The target was an ArsR family transcriptional regulator from bacteria: MKHLSEEILEEWAELLKALAHPIRLRILATLIEGRQCVKNLSELLKISQPNVSQHLGILRNKGIVGCKRDGSVVCYYIKDERALKIYEILSKEVTKWQETSSH

The starting binder was a nanobody (VHH), numbered sequentially along its chain: QVQLQESGGGLVQPGGSLRLSCAASGFEVRSAAMSWVRQAPGEGREWVSGIGGISGDTDYADSVKGRFTIARDNVKNTLYLLMDSLKSDDTAVYYCAKGYMGLGFRDLSNINSWGQGTQVTVSS

Here is the predicted structure of the unmutated complex.
């Protein structure tokens, strides 16, 4: 039997809350699909700059993403590998759903 | 703890082939930006090839394009570099390198973990 502290459960809940938004999931999807820094997330996602900045702030404050300055551009990266694993699980659901639909 | 262990280097004649391997532990190669980087004697480190996370997109330096192939085996958690048509200019220590998703893999300053390297020597 696994023993889980209240602190661990609270941390896991905070992680899941931070991911629980369509815009934040789209940000993650963008960061894990590119070969290089995405220079303008607002333009790519077709979402206003203040709205994208708000959601990046949420992800950054929870340690899910980090940022690195590259000249005049700020590049965002996925810092918490658990976010990648959760996204991958969700992605497998879509692939499985598409495979069953083709039969 | 992240660990990267290269193998497969050696001495080869010009025109020959080698396959480099990089066994990874402490993370999944599919979840990272992975690269091969080389350093020739007396020179700085040169990015050779990279493979991007979930998409699996590959990219190559112009000097090796068409001759080298990067691949990964997500089951074995291993990165490969298949090197064909080797030239004396390919003589270097080859490093396996890991970076964060989202920064890209061509910029060496984005690498957060390095292997120990494996020597490739192409005899003239």
């Amino acid at each position: 039997m696994k023993h889980l502290s209240e602190e661990i459960l609270e941390e896991w809940a905070e992680l899941l809350k931070a991911l629980a938004h369509p815009i934040r999931l789209r940000i993650l999807a963008t960061l894990i699909e590119g070969r290089q820094c995405v220079k303008n997330l607002s333009e790519l996602l077709k979402i206003s700059q203040p709205n994208v900045s708000q959601h990046l702030g949420i992800l950054r404050n929870k340690g899910i993403v980090g940022c690195k300055r590259d000249g005049s551009v700020v590049c965002y990266y996925i810092k918490d590998e658990r976010a990648l694993k959760i996204y991958e699980i969700l992605s497998k659901e879509v692939t499985k759903w598409q495979e069953t639909s083709s039969h | 703890q992240v660990q990267l262990q290269e193998s497969g280097g050696g001495l080869v004649q010009p025109g020959g082939s080698l396959r480099l391997s990089c066994a990874a532990s402490g993370f999944e190669v599919r979840s990272a930006a992975m690269s091969w980087v080389r350093q020739a004697p007396g020179e700085g480190r040169e990015w050779v090839s990279g493979i991007g996370g979930i998409s699996g997109d590959t990219d190559y330096a112009d000097s090796v394009k068409g001759r080298f192939t990067i691949a990964r085996d997500n089951v074995k958690n291993t990165l490969y570099l298949l090197m064909d048509s080797l030239k004396s200019d390919d003589t270097a220590v080859y490093y396996c390198a890991k970076g964060y998703m989202g920064l890209g893999f061509r910029d060496l300053s984005n690498i957060n973990s390095w292997g120990q390297g494996t020597q490739v020597t192409v005899s003239s």

All structures and effects described here were predicted by a model rather than measured, and real binding may differ.

## Candidate 1: Y100V and S109G

Both mutations lay in the binder's CDR3 loop, where Tyr100 rested against the target's Tyr77 and Ser109 hydrogen-bonded to its Lys68 through both backbone and side chain. Predicted binding was far weaker than for the starting design, which remained the baseline. The model could not place the binder reliably. Losing the aromatic ring or loosening the loop with glycine could each have been responsible.

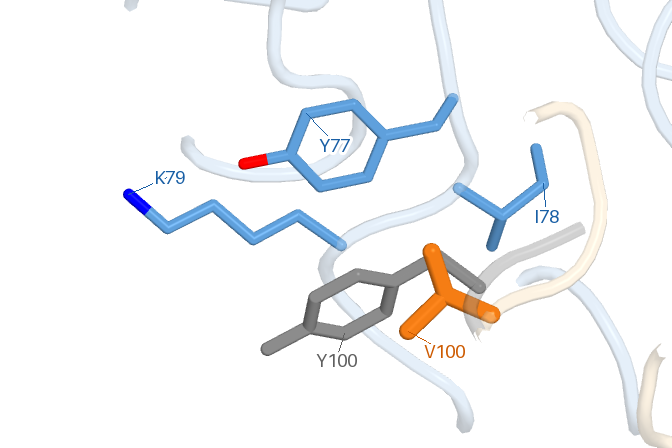
Y100V beside target Tyr77, Ile78 and Lys79, with the old side chain gray, the new one orange and target residues blue. Only one of the repeated predictions is pictured each time, with dashes for its possible hydrogen bonds; the text follows the consensus of the predictions, so the two can differ.

## Candidate 2: M101T and N110Q

In CDR3, Met101 lay against the target's helical residues Ile32 and Leu84 and shared a backbone hydrogen bond with its Ile78, while Asn110 hydrogen-bonded to target Lys68. Computed binding went down sharply, leaving no trustworthy complex. Threonine may have been too short and polar for that hydrophobic patch, although its effect was not separated from that of the longer amide at 110.

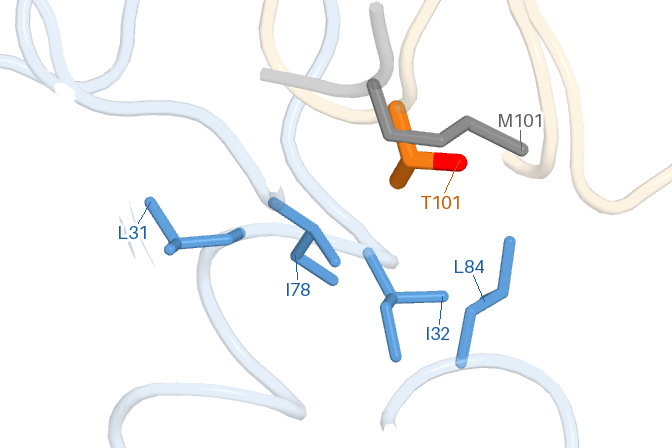
M101T near target Leu31, Ile32, Ile78 and Leu84.

## Candidate 3: Y100P and S109G

Proline replaced the tyrosine that touched target Tyr77, and glycine replaced the serine bonded to target Lys68. The pair was predicted to be strongly deleterious, and the binder's position became uncertain. Proline offers no aromatic surface and restricts the backbone, whereas glycine frees it, so either could have reshaped CDR3.

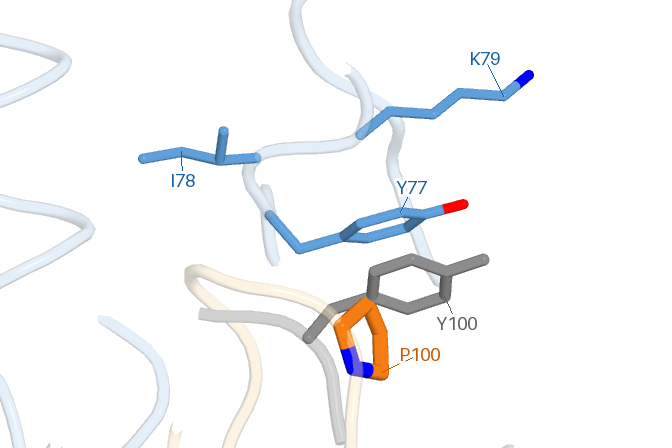
Y100P overlaid on the baseline pose, beside target Tyr77, Ile78 and Lys79.

## Candidate 4: M101L and G102L

Leucines replaced Met101, which covered target Ile32 and Leu84, and Gly102, whose backbone hydrogen-bonded to that of target Leu31. By the model, this candidate was much less likely to bind. No dependable pose emerged. Leucine kept position 101 hydrophobic, so suspicion fell more on 102, where a side chain could have held the two backbones apart.

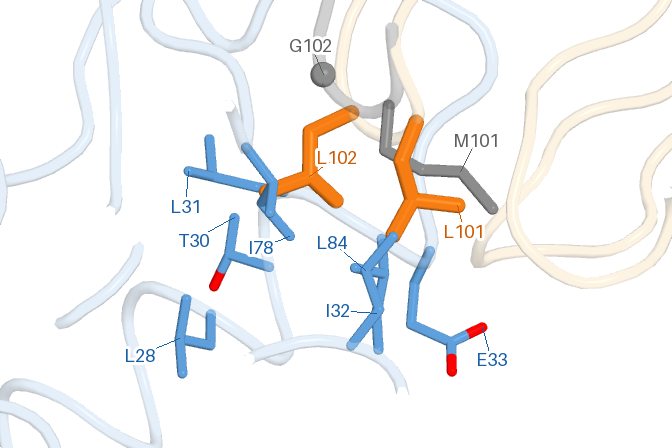
M101L and G102L overlaid on the baseline pose, near target Leu31, Ile32, Ile78 and Leu84.

## Candidate 5: Y100R

This time Tyr100, the partner of target Tyr77, was mutated alone. Arginine was predicted to weaken binding greatly, and the model settled on no clear arrangement. The loss therefore belonged to position 100. A flexible, charged chain probably made a poor substitute for a flat ring, particularly near the target's positively charged Lys68 and Lys79.

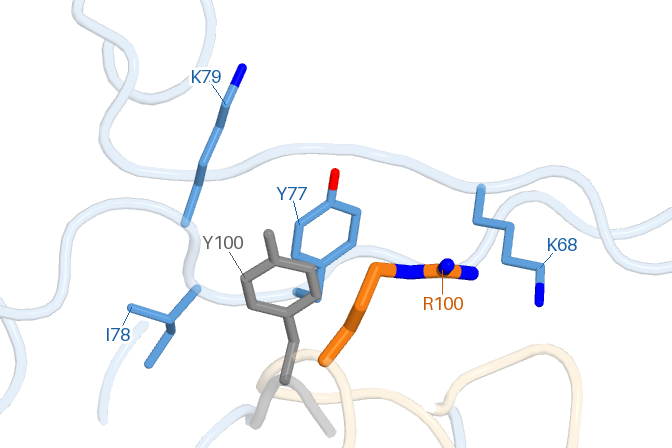
Y100R overlaid on the baseline pose, with target Lys68, Tyr77 and Lys79.

## Candidate 6: M101Y

Tyrosine took the place of Met101 on the patch formed by target Ile32 and Leu84. The mutation was predicted to be neutral and was not kept. Tyr101 touched both residues and hydrogen-bonded to the Ile32 backbone, but lacked the bond to target Ile78. The binder shifted, bringing Gly102 and Leu103 to target Cys37 while giving up packing on target Lys68 and Arg35. The patch apparently accepted another large side chain, with gains and losses roughly balanced.

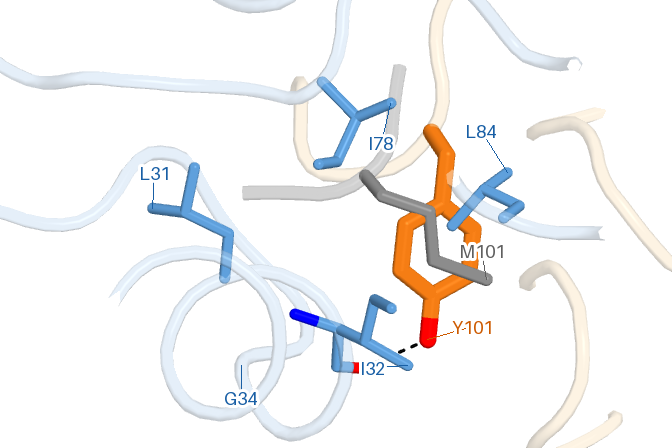
M101Y with target Ile32, Ile78 and Leu84.

## Candidate 7: G52R and G104D

Gly52 in CDR2 had no consistent contact, and Gly104 in CDR3 only grazed the target loop from Arg35 to Cys37. Computed binding went up, and this candidate became the baseline.

Arg52 lay along target Arg35 and hydrogen-bonded to the backbone of Gly34 and Arg35, while Asp104 had no regular partner. Binder Ser31 now reached target Glu81, and binder Ile54 reached Glu33 and Tyr87, although binder Phe105 left Arg35. Arginine's reach and hydrogen bonds plausibly outweighed repulsion from Arg35, but neither mutation was tested alone.

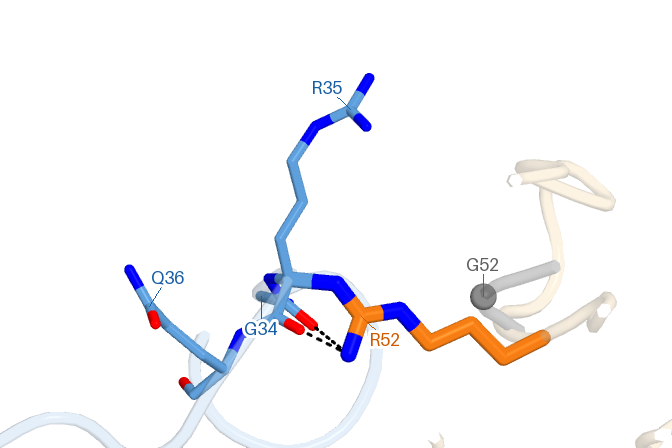
G52R beside target Gly34, Arg35 and Gln36.

## Candidate 8: E28H and G102I

In the new baseline, Glu28 of CDR1 formed a salt bridge with target Lys85, and Gly102 retained its backbone bond to target Leu31. Predicted binding fell steeply with these mutations, and the binder could not be positioned with confidence. Crowding by the branched isoleucine, loss of the negative charge, or both could have explained this.

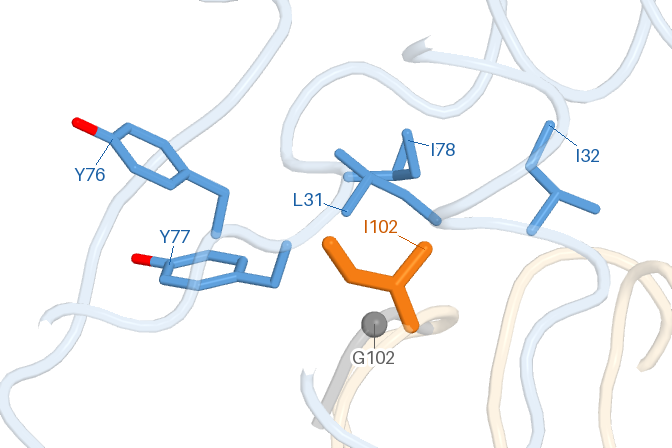
G102I overlaid on the baseline pose, among target Leu31, Ile32, Tyr77 and Ile78.

## Candidate 9: E28W

Only Glu28, the charge partner of target Lys85, was changed here. Tryptophan was predicted to be highly deleterious. Its ring leaned on Lys85 but could not form the salt bridge. Binder Lys98 gained a salt bridge with target Glu81, yet Ser31 lost its contact there, and binder Ile54 and Ser55 lost hydrogen bonds to target Glu33. Charge pairing at 28 seemed to position the binder better than bulk did.

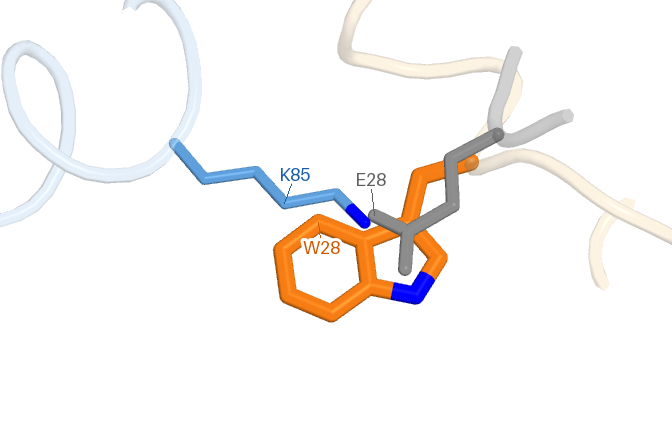
E28W next to target Lys85.

## Candidate 10: Y100P and L103Y

The binder's Tyr100 and Leu103 both sat against target Tyr77, and Leu103 also touched target Lys68. Mutating them together made binding far less likely, by the model. There was no reliable complex to inspect. The result matched the earlier replacements of Tyr100, so it revealed little about tyrosine at 103.

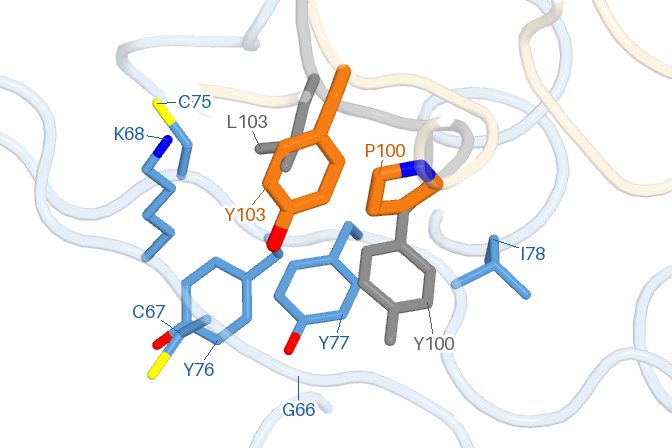
Y100P and L103Y overlaid on the baseline pose, near target Lys68, Cys75 and Tyr77.

## Candidate 11: A32Y and S55T

Ala32 in CDR1 made no lasting contact, while Ser55 in CDR2 hydrogen-bonded to target Glu33. The mutations were predicted to strengthen binding, and both were carried forward.

Tyr32 lay against target Glu81 and hydrogen-bonded to it, while Thr55 touched Glu33 without serine's bond. Binder Met101 gained packing on target Ile78, though binder Arg30 lost its packing on Glu88 and Ile54 its backbone bond to Glu33. Tyrosine may have spanned a gap that alanine could not, but the two contributions were not separated.

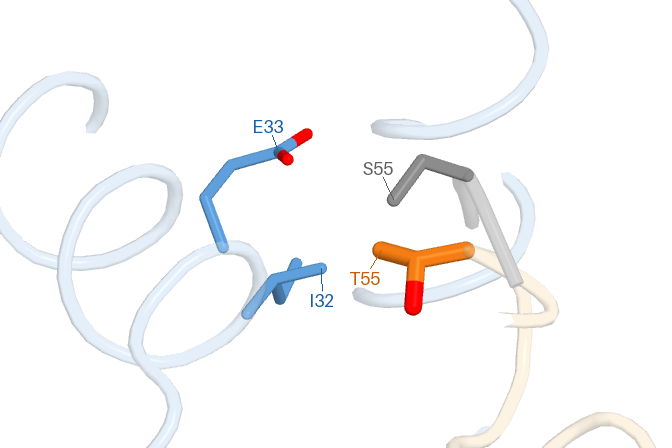
S55T beside target Ile32 and Glu33.

## Candidate 12: I54F and G102I

Ile54 in CDR2 nestled against target Ile32, Tyr87 and Glu88, and Gly102 bonded to the backbone of target Leu31. With both enlarged, computed binding dropped far below the baseline. The model found no convincing placement. Lack of room at 102 was again a likely cause, which left the effect of phenylalanine unresolved.

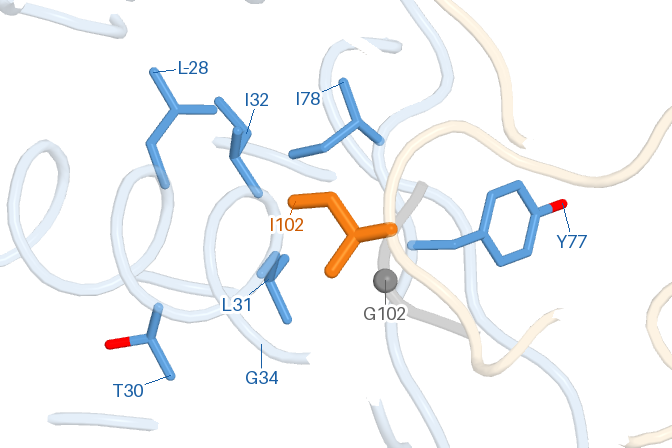
G102I overlaid on the baseline pose, near target Leu28, Leu31, Ile32 and Ile78.

## Candidate 13: I54M and G102R

The same positions received flexible side chains: methionine for the isoleucine on target Ile32, Tyr87 and Glu88, and arginine for the glycine bonded to target Leu31. Predicted binding was again much weaker, with no well-defined pose. Hydrophobic and charged replacements of Gly102 had now accompanied similar losses. This suggested a problem of space or backbone shape, although each came with a second mutation.

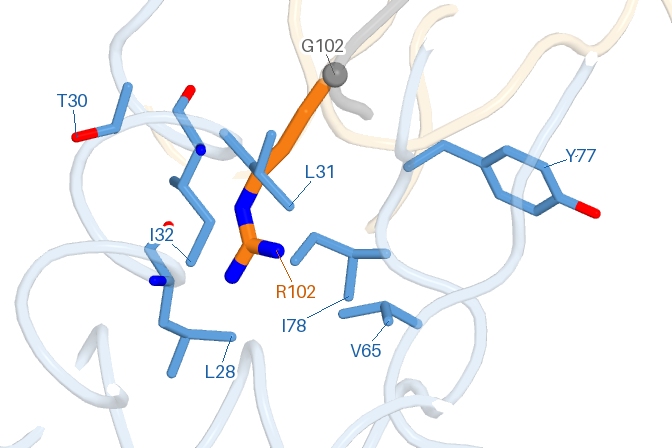
G102R overlaid on the baseline pose, near target Leu31, Val65, Tyr77 and Ile78.

## Candidate 14: S31Y

Ser31 in CDR1 touched only Glu81 of the target. Tyrosine here was predicted to be beneficial and joined the baseline.

Tyr31 stretched across target Glu81, Leu84, Lys85 and Glu88, and hydrogen-bonded to Glu88. Residues three or four apart share a face of a helix, so the ring probably helped by covering that face while offering it a polar tip. Binder Arg30 and Tyr100 gained packing on target Glu88 and Lys79, respectively, whereas Ile54 left Tyr87 and Met101 stopped packing against Ile78.

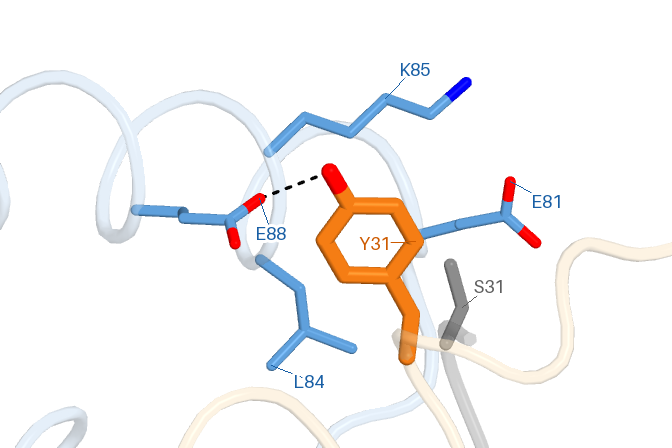
S31Y with target Glu81, Leu84, Lys85 and Glu88.

## Candidate 15: R30N and S109H

Arg30 in CDR1 lay against target Glu88 in a salt bridge, close to the like charge of target Lys92. Ser109 hydrogen-bonded to target Lys68. Computed binding was essentially unchanged, and the baseline stood. Asn30 hydrogen-bonded to Glu88, and His109 kept only the backbone bond to Lys68. Relief of repulsion may have offset the lost salt bridge, and the serine hydroxyl appeared dispensable in this pairing.

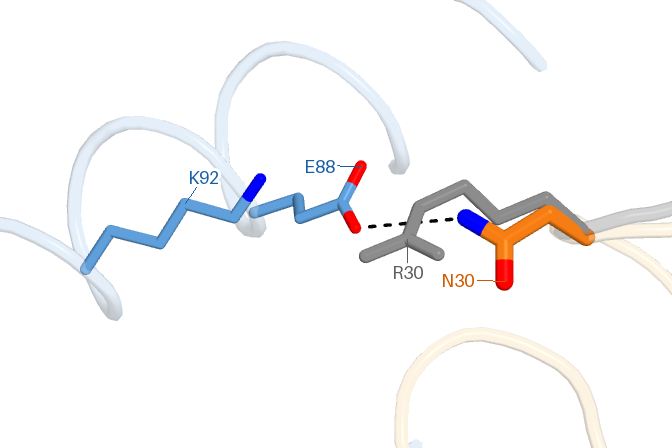
R30N near target Glu88 and Lys92.

## Candidate 16: Y32R and R106Y

Tyr32 touched and hydrogen-bonded to target Glu81, whereas Arg106 in CDR3 had no persistent partner. The pair was predicted to weaken binding severely.

Arg32 formed salt bridges with target Glu81 and Glu88 and touched Leu84, while Tyr106 merely brushed target Gln36. However, the pose moved, and binder Glu28 lost its salt bridge with Lys85 and ended up near the negative Glu88. The new salt bridges probably did not compensate for rearranging CDR1, though a role for Tyr106 could not be excluded.

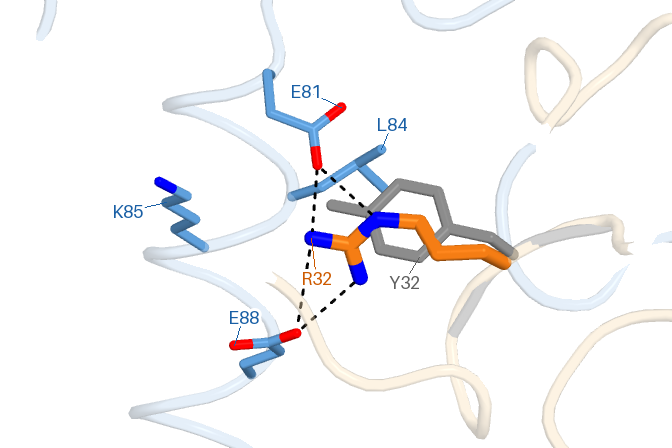
Y32R with target Glu81, Leu84, Lys85 and Glu88, the old binder overlaid on the new pose.

## Candidate 17: R106H

Arg106, which made no regular contact with the target, was now changed alone. Predicted binding stayed about level, and the mutation was not adopted. Histidine found no steady partner either, consistent with a position that contributed little to the interface.

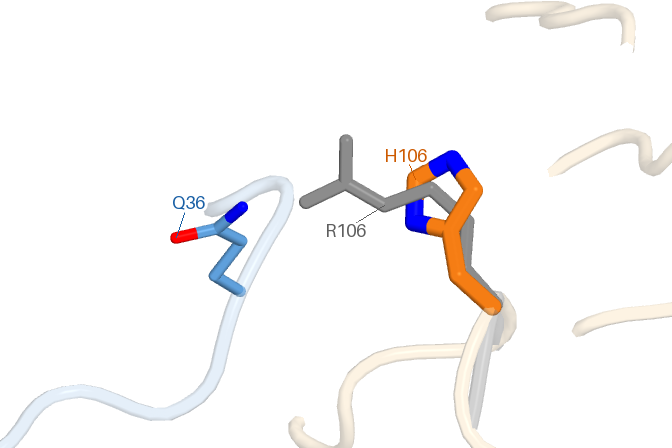
R106H with target Gln36.

## Candidate 18: L103Y and D104M

In the baseline's CDR3, Leu103 rested on target Tyr77 and Asp104 on target Gln36. The candidate was far less likely to bind, by the model, which gave no reliable geometry to explain why. Tyrosine may have been too bulky against the target's strands, but it was never tested without another mutation.

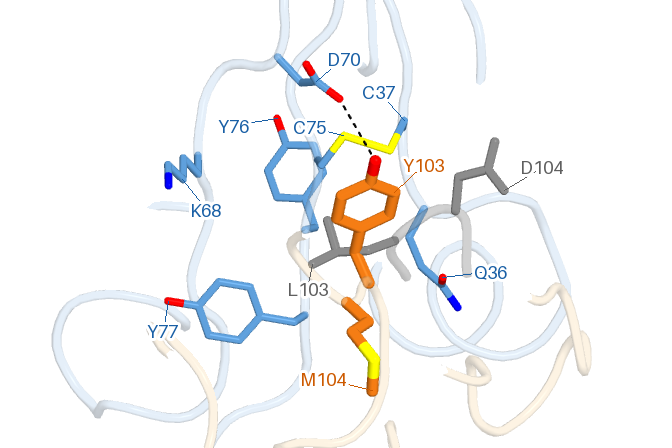
L103Y and D104M near target Gln36, Cys37, Lys68 and Tyr77.

## The final design

Candidate 14 ranked best overall. It carried S31Y, A32Y, G52R, S55T and G104D, and its predicted binding was far stronger than that of the starting design, with a confidently modelled interface.

Its sequence was: QVQLQESGGGLVQPGGSLRLSCAASGFEVRYYAMSWVRQAPGEGREWVSGIRGITGDTDYADSVKGRFTIARDNVKNTLYLLMDSLKSDDTAVYYCAKGYMGLDFRDLSNINSWGQGTQVTVSS

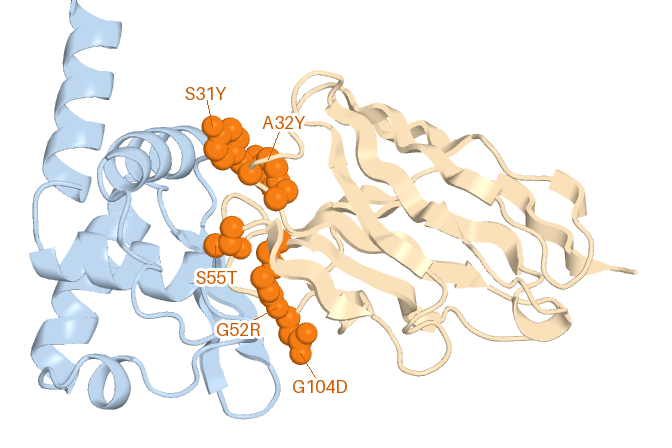
The final complex, with the target pale blue, the binder pale orange and side chains that differ from the start as orange spheres.

## What the predictions favored

In CDR3, the predictions favored an aromatic Tyr100 against target Tyr77 and Lys79, and a large, mostly nonpolar residue at 101, methionine or tyrosine, over Ile32 and Leu84. Glycine at 102 and leucine at 103 also appeared important, on the evidence of paired mutations. Backbone hydrogen bonds tied this loop to target Leu31 and Ile78, while binder Ser109 and Asn110 held Lys68.

In CDR1, they favored tyrosine at 31 along the target helix from Glu81 to Glu88, the only gain traced to a single mutation, and a negative charge at 28 opposite Lys85. The binder's Tyr32 on target Glu81, and its CDR2 Arg52 on the backbone of Gly34 and Arg35, each came from a beneficial pair. At 31, 32 and 52 alike, a small residue gave way to one that could both pack and hydrogen-bond. Positions 30, 106 and 109 tolerated some change.

The predictions argued against removing the ring at 100, putting a large side chain at 102, or trading the charge at 28 for bulk. Threonine at 101, tyrosine at 103 and arginine at 32 were also suspect, though each appeared only alongside another mutation. Added contacts seemed to improve predicted binding when they left the existing anchors in place.